The target is the helix-turn-helix of a DDE superfamily endonuclease from Paracoccus.

Target sequence: MSQERIFDRRRSASVARRGHVHAIDRDAFLRRWSLLMIASFSTREQCAVYFDVTYQTSCNWFDGLCRPYGDIVDHAVATLPRYAEIMQGR

Starting nanobody, numbered sequentially: EVQLVESGGGLVQPGGSLTLSCAASGSLSSFSVLAWYRQAPGKKRELVAGINSRGVTFYMDSVKGRFTISRDNAKNSVYLQMNSLRAEDTAVYYCAALRRFAPGYDYWGQGTLVTVSS

This is the structural model for those sequences.
């Protein structure tokens, strides 16, 4: 077993408590992305067509169940009028 | 380069039906989204219906249940079946082929006029 894997297990509990300081709040991102989708599109189908993804992916975004890939986020930043307000608090 | 040619427009009575066709001079398989837009006099062009590479469809609220978009990649064509037509559907209809995440760089047809009048 590698030194990194052993160290990771021993630090998991400690890092988890300290991880609140270092971790990106992924749950908040999922909630904000869901809100952006709801605010930007009238239906899950519109979203799926807009981003060229499956209907299930669009549903998962609306329901806050998965994250978009970086290229999807780049497009959203560039094209969705409410991105800054919703994702960035502006 | 792709050229898009719409056909099937015309004069129709309220409650009537039309099928719009859009034929491409090149392969449509490389485009992520195929769509129909329309523009009435004095109004901005608006998205009527779209279909993506996964087969997901979208319709604007006022046409949902009345219009059906479809694509046939083998024939390099996209279609819009329009049923229960209303005067408000009067517009020039444009076929569009949209590349993934490349706003402002689209291929557009010249348009076909649909007039719904009694």
């Amino acid at each position: 077993m590698s030194q990194e894997r052993i160290f990771d297990r021993r630090r998991s509990a400690s890092v988890a408590r300290r991880g609140h300081v270092h971790a990106i709040d992924r749950d908040a991102f999922l909630r904000r992305w869901s809100l952006l989708m709801i605010a930007s599109f009238s239906t899950r189908e519109q979203c799926a067509v807009y981003f060229d993804v499956t209907y299930q992916t669009s549903c998962n975004w609306f329901d806050g169940l998965c994250r978009p890939y970086g290229d999807i986020v780049d497009h959203a930043v560039a094209t969705l009028p409410r991105y800054a307000e919703i994702m960035q608090g502006r | 380069e792709v050229q898009l040619v719409e056909s099937g427009g015309g004069l129709v009575q309220p409650g009537g039906s039309l099928t719009l066709s859009c034929a491409a001079s090149g392969s449509l398989s490389s485009f992520s989204v195929l769509a129909w837009y329309r523009q009435a006099p004095g109004k901005k062009r608006e998205l009527v219906a779209g279909i993506n590479s996964r087969g997901v469809t979208f319709y604007m609220d006022s046409v949902k249940g009345r219009f059906t978009i479809s694509r046939d990649n083998a024939k390099n064509s996209v279609y819009l079946q329009m049923n229960s037509l209303r005067a408000e559907d009067t517009a020039v209809y444009y076929c569009a082929a949209l590349r993934r995440f490349a706003p402002g760089y689209d291929y557009w047809g010249q348009g076909t006029l649909v007039t719904v009048s009694s």

Nothing here has been measured, and all structures and effects on binding are a model's predictions.

The first mutant combines N52P in CDR2 with F101H in CDR3. Binder N52 hydrogen-bonds to the backbone of target A48 and V53 and rests against V49 and D52, while binder F101 grazes target D71 and I72. The pair is predicted to impair binding severely, and no reliable pose emerges. Proline cannot supply asparagine's hydrogen bonds, but either substitution could be responsible. The starting design remains the template, the best design so far.

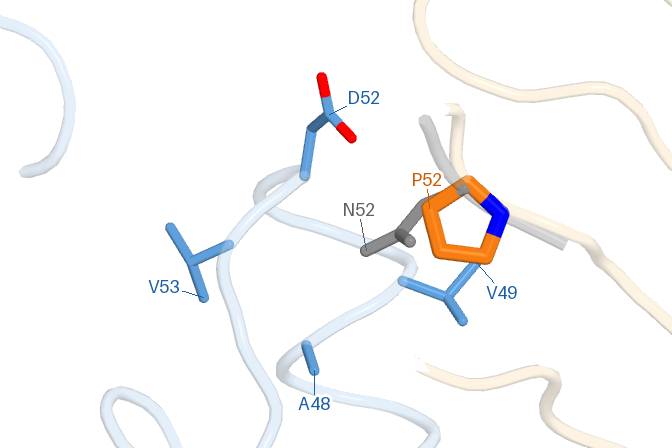
N52P overlaid on the earlier pose, with the old side chain gray, the new one orange and target A48, V49, D52 and V53 blue. In every panel, a dashed line is a polar contact in that particular model; the description keeps to bonds found in a majority of the models.

F58W, paired with F101N, enlarges a CDR2 ring that lies against target Q46 and V49. This mutant is far inferior by the score and cannot be placed with confidence. Tryptophan may be too bulky, or asparagine too polar to replace F101.

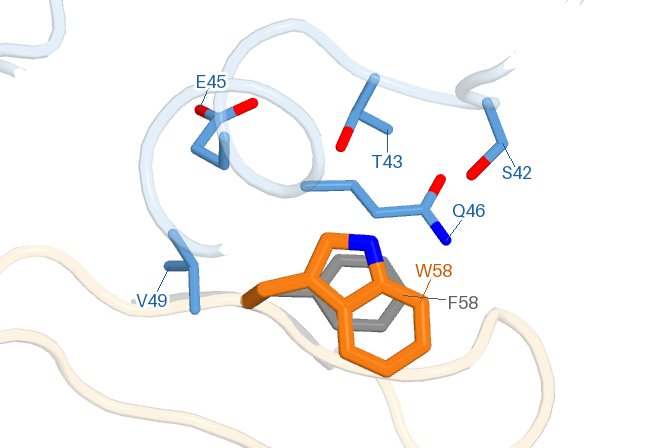
F58W on the earlier pose, near target E45, Q46 and V49.

F101H is next made alone, altering only the ring beside target D71 and I72. It is predicted to bind much worse, with no dependable pose. This substitution is thus damaging even without N52P, suggesting that phenylalanine's nonpolar ring matters more than its light contact implies.

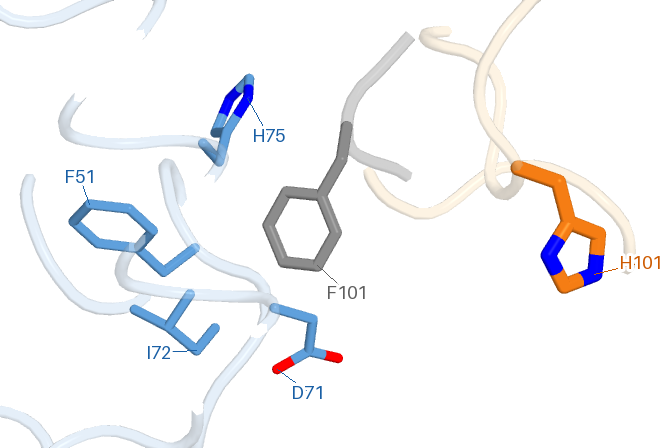
F101H on the earlier pose, with target F51, D71, I72 and H75.

V56M lengthens a CDR2 side chain nestled among target E45, A48, V49 and Y55. Predicted binding is greatly impaired, and the model finds no convincing complex. The site probably fits compact, branched valine too closely to accept methionine.

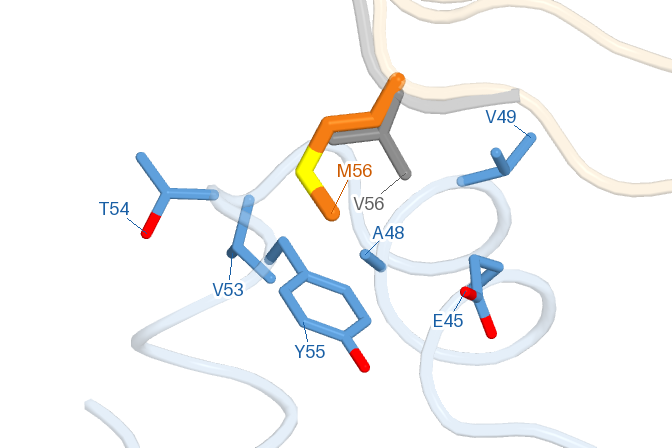
V56M on the earlier pose, among target E45, A48, V49 and Y55.

R54N and F58S shrink two CDR2 residues, the first touching target V53 and T54, the second target Q46 and V49. The mutant is superior by the score and becomes the template. Binder N54 retains target T54, and binder S58 meets target E45 as well as Q46 and V49. In CDR3, R100 gains a salt bridge to target D71, and F101 now sits against target D71, I72 and H75. Smaller side chains may let the nanobody settle more closely, though neither substitution can be credited alone.

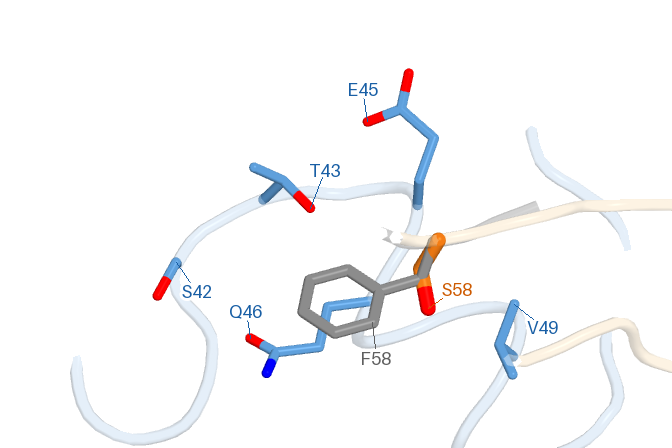
F58S beside target E45, Q46 and V49.

On this template, V56L alters the contact with target E45, A48, V49 and Y55, and F101R replaces the ring against target D71, I72 and H75. The combination is predicted to bind worse and is set aside. Binder L56 loses target A48, while binder R101 leaves target H75, touches D52 and I72, and forms a salt bridge with D71. Binder Y59, D61 and R100 gain hydrogen bonds, but R100 loses its own salt bridge and N54 its contact with target T54. The added polar contacts apparently do not repay the lost fit.

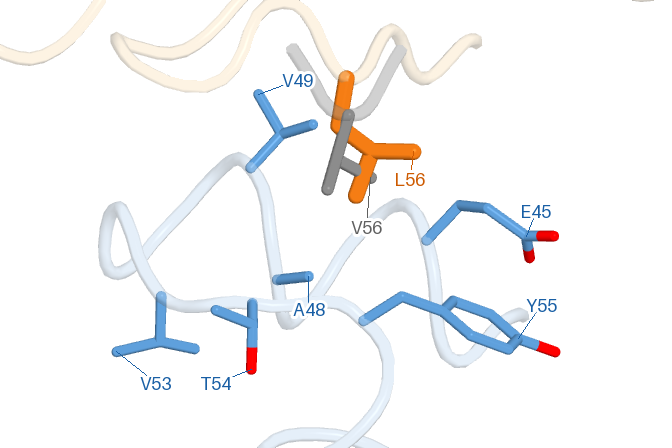
V56L among target E45, A48, V49 and Y55.

S32A removes a hydroxyl from a CDR1 residue touching target D52, and R99P replaces a CDR3 residue with no stable target contact. By the score, the result is far inferior. No trustworthy pose is found, possibly because proline distorts the loop carrying binder R100 and F101.

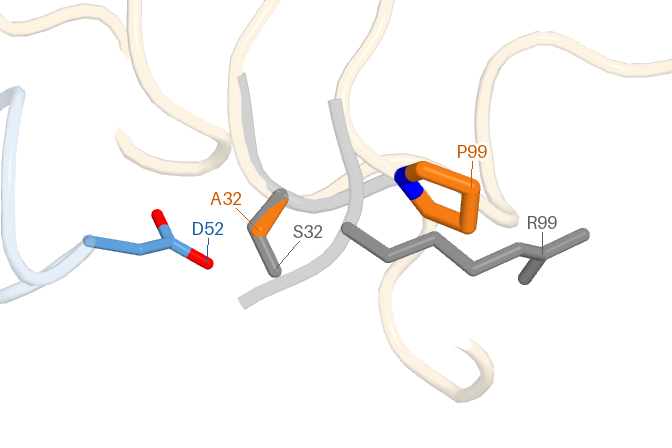
S32A and R99P on the earlier pose, with target D52.

N52G removes the side chain bonded to the backbone of target A48 and V53, while F101I puts an aliphatic group in place of the ring at target D71, I72 and H75. Together they are predicted to impair binding greatly, leaving the pose unresolved. Loss of either the amide or the flat ring could explain this.

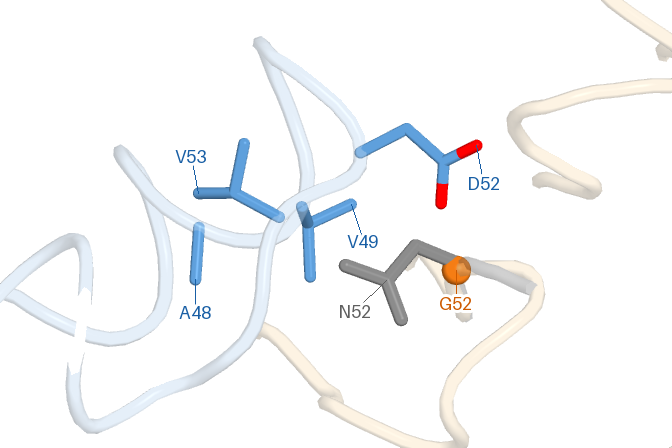
N52G on the earlier pose, with target A48, V49, D52 and V53.

N52R changes the same asparagine, now alongside S53G, at a serine that hydrogen-bonds to target D52 through both backbone and side chain. Much worse binding is predicted, without a credible pose. Arginine is probably too long to reproduce asparagine's bonds, and glycine has no hydroxyl to offer.

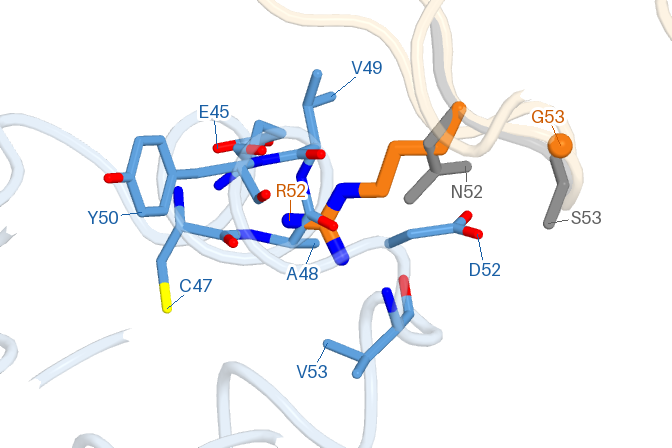
N52R and S53G on the earlier pose, near target A48, V49, D52 and V53.

S32L and S58D replace two binder serines, one against target D52 and the other against target E45, Q46 and V49. This mutant is far inferior by the score, and its pose shifts. Binder L32 only brushes target R82 and E85, while binder D58 forms a salt bridge with target R44 and touches F62. Binder V33, N54 and R100 lose their contacts with target V49, T54 and D71, respectively. Leucine's bulk, or repulsion between the new aspartate and target E45, may dislodge the nanobody.

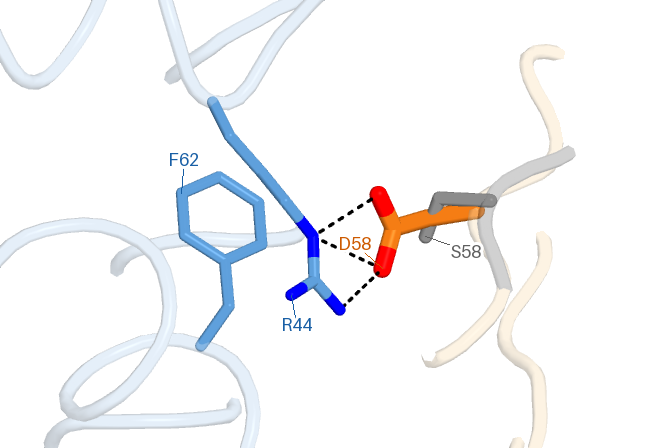
S58D with target R44 and F62, the old binder overlaid on the new pose.

G50I adds a side chain where the binder skims target V49, and F101Y adds a hydroxyl to the ring contacting target D71, I72 and H75. The model predicts far worse binding and gives no reliable placement. Either addition could crowd the interface.

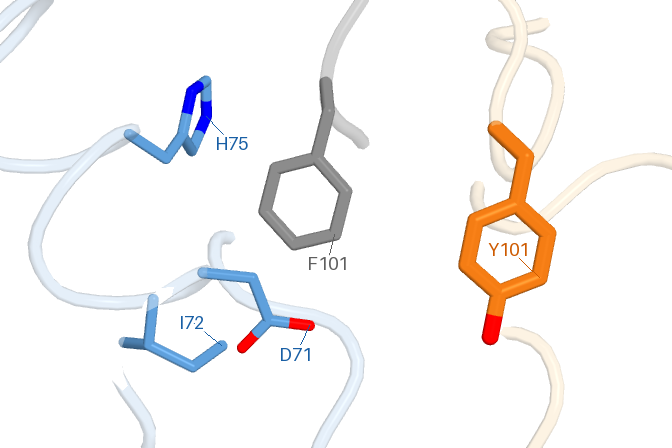
F101Y on the earlier pose, with target D71, I72 and H75.

V33T makes a CDR1 contact with target V49 more polar, while S58Y puts a ring where serine meets target E45, Q46 and V49. The pair is predicted to impair binding and is not kept. Binder T33 hydrogen-bonds to the backbone of target V49, and binder Y58 lacks the contact with target E45. Target H75 now touches binder P103 instead of F101. A large residue at binder position 58 may undo the closer seating, although threonine could also contribute.

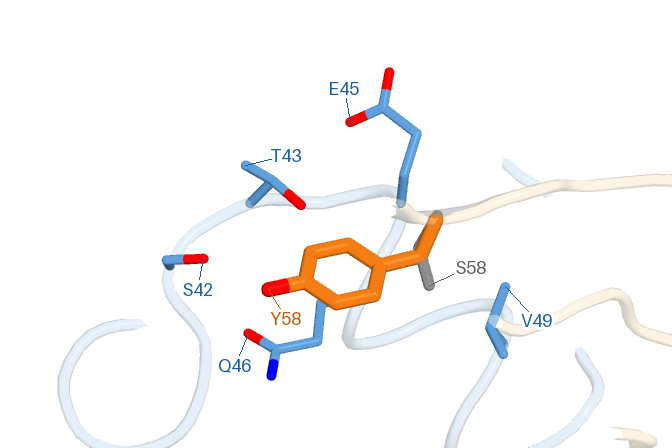
S58Y beside target E45, Q46 and V49.

S32A, at the contact with target D52, returns together with L98R, at a CDR3 position lacking any steady target contact. Binding is predicted to improve, and both substitutions enter the template. Binder A32 still touches target D52, and binder R98 hydrogen-bonds to the backbone of target Y50. Binder R100 trades its salt bridge for packing against target D52 and a hydrogen bond to that residue's backbone, while the backbone of binder A102 bonds to target H75. Arginine's reach plausibly anchors the loop. Since alanine is tolerated here, R99P is the likelier cause of the earlier loss.

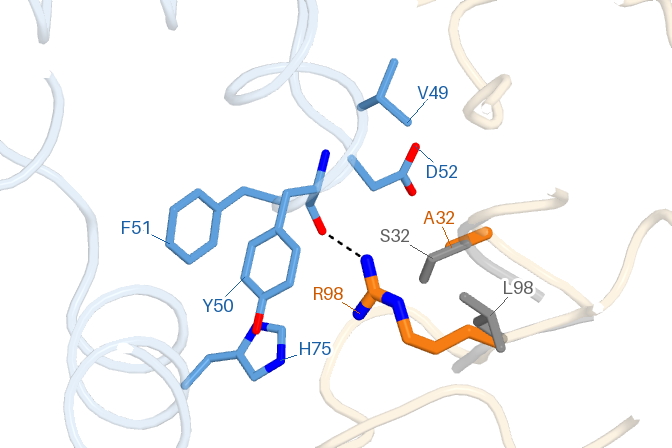
L98R and S32A with target V49, Y50, D52 and H75.

R98V then replaces only the arginine bonded to the backbone of target Y50. The mutant is predicted to bind much worse and has no well-defined pose. Valine can neither reach as far nor donate a side-chain hydrogen bond, which supports an anchoring role for arginine.

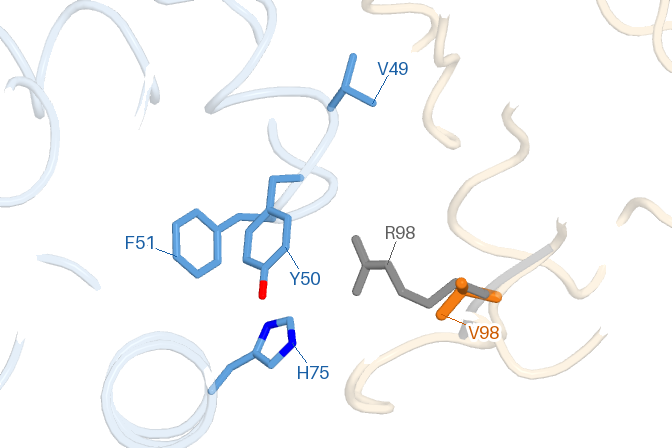
R98V on the earlier pose, with target V49, Y50, F51 and H75.

P103L replaces a CDR3 proline in glancing contact with target T79. It proves superior by the score and is carried forward. Leucine touches target A78 and T79 only lightly, so the contacts do not readily explain the gain; a less constrained backbone is one possibility.

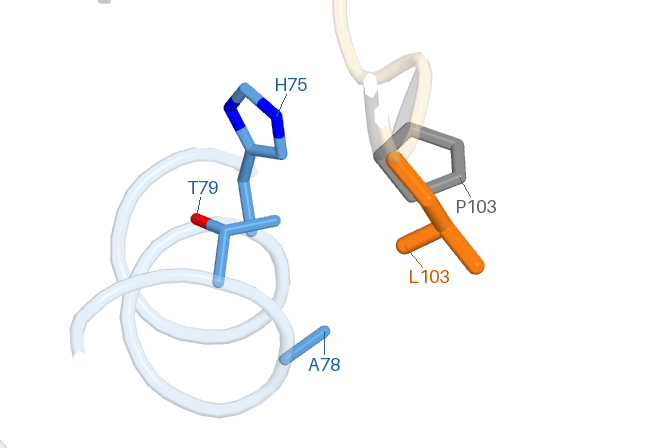
P103L near target H75, A78 and T79.

V33A trims a binder side chain resting on target V49, and I51F enlarges one that scarcely reaches the same residue. A large impairment of binding is predicted, and the template stands. Both new residues merely graze target V49. Binder N54 gains hydrogen bonds to target D52 and contact with V53, but binder R100 loses its hold on target D52. Weaker nonpolar packing may be the cause, or phenylalanine may disturb CDR2.

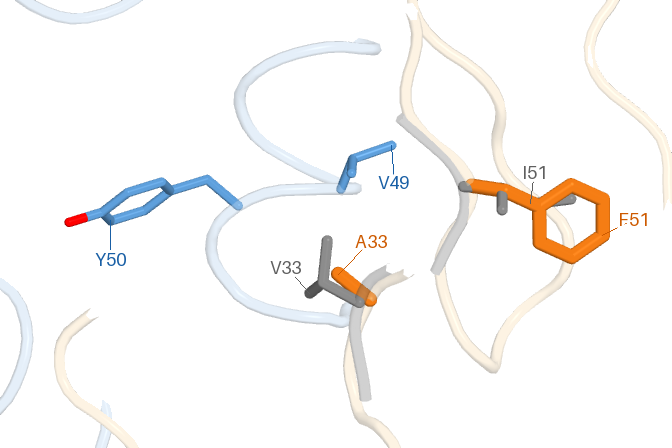
V33A and I51F with target V49 and Y50.

The best design carries S32A, R54N, F58S, L98R and P103L. It is far superior to the start by the score, and its interface is predicted with confidence.

Final sequence: EVQLVESGGGLVQPGGSLTLSCAASGSLSSFAVLAWYRQAPGKKRELVAGINSNGVTSYMDSVKGRFTISRDNAKNSVYLQMNSLRAEDTAVYYCAARRRFALGYDYWGQGTLVTVSS

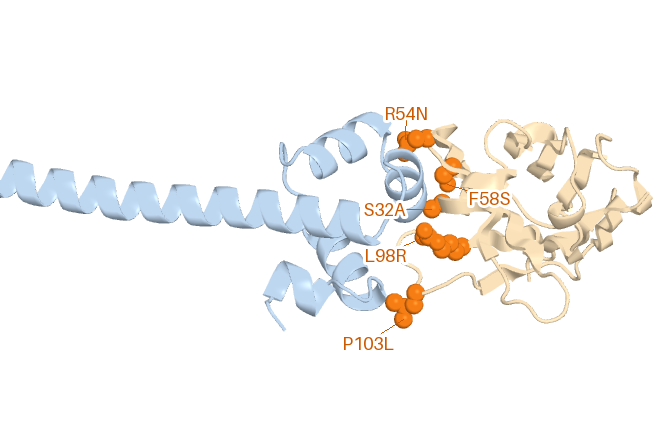
The final complex, with the target pale blue, the binder pale orange and side chains that differ from the start as orange spheres.

The predictions favor a binder that covers target V49 and hydrogen-bonds to the exposed backbone nearby. Binder V33 and V56 supply compact nonpolar packing, N52 offers a short amide to target A48 and V53, and R98 offers a long donor to target Y50. Target D52 is held by binder S53 and R100, with a small residue at binder position 32 alongside. Against target D71, I72 and H75, the model prefers phenylalanine at binder position 101, accompanied by a backbone bond from A102 and by leucine at 103. Small, neutral polar residues at binder positions 54 and 58 are favored as a pair.

Single substitutions argue against methionine at binder position 56, valine at 98 and histidine at 101. Paired substitutions warn, less specifically, against replacing V33, N52 or S53, adding bulk at 32, 50 or 51, placing a ring or an acid at 58, and introducing proline at 99. Extra hydrogen bonds or salt bridges alone are not expected to improve binding when the packing around target V49 or H75 is lost.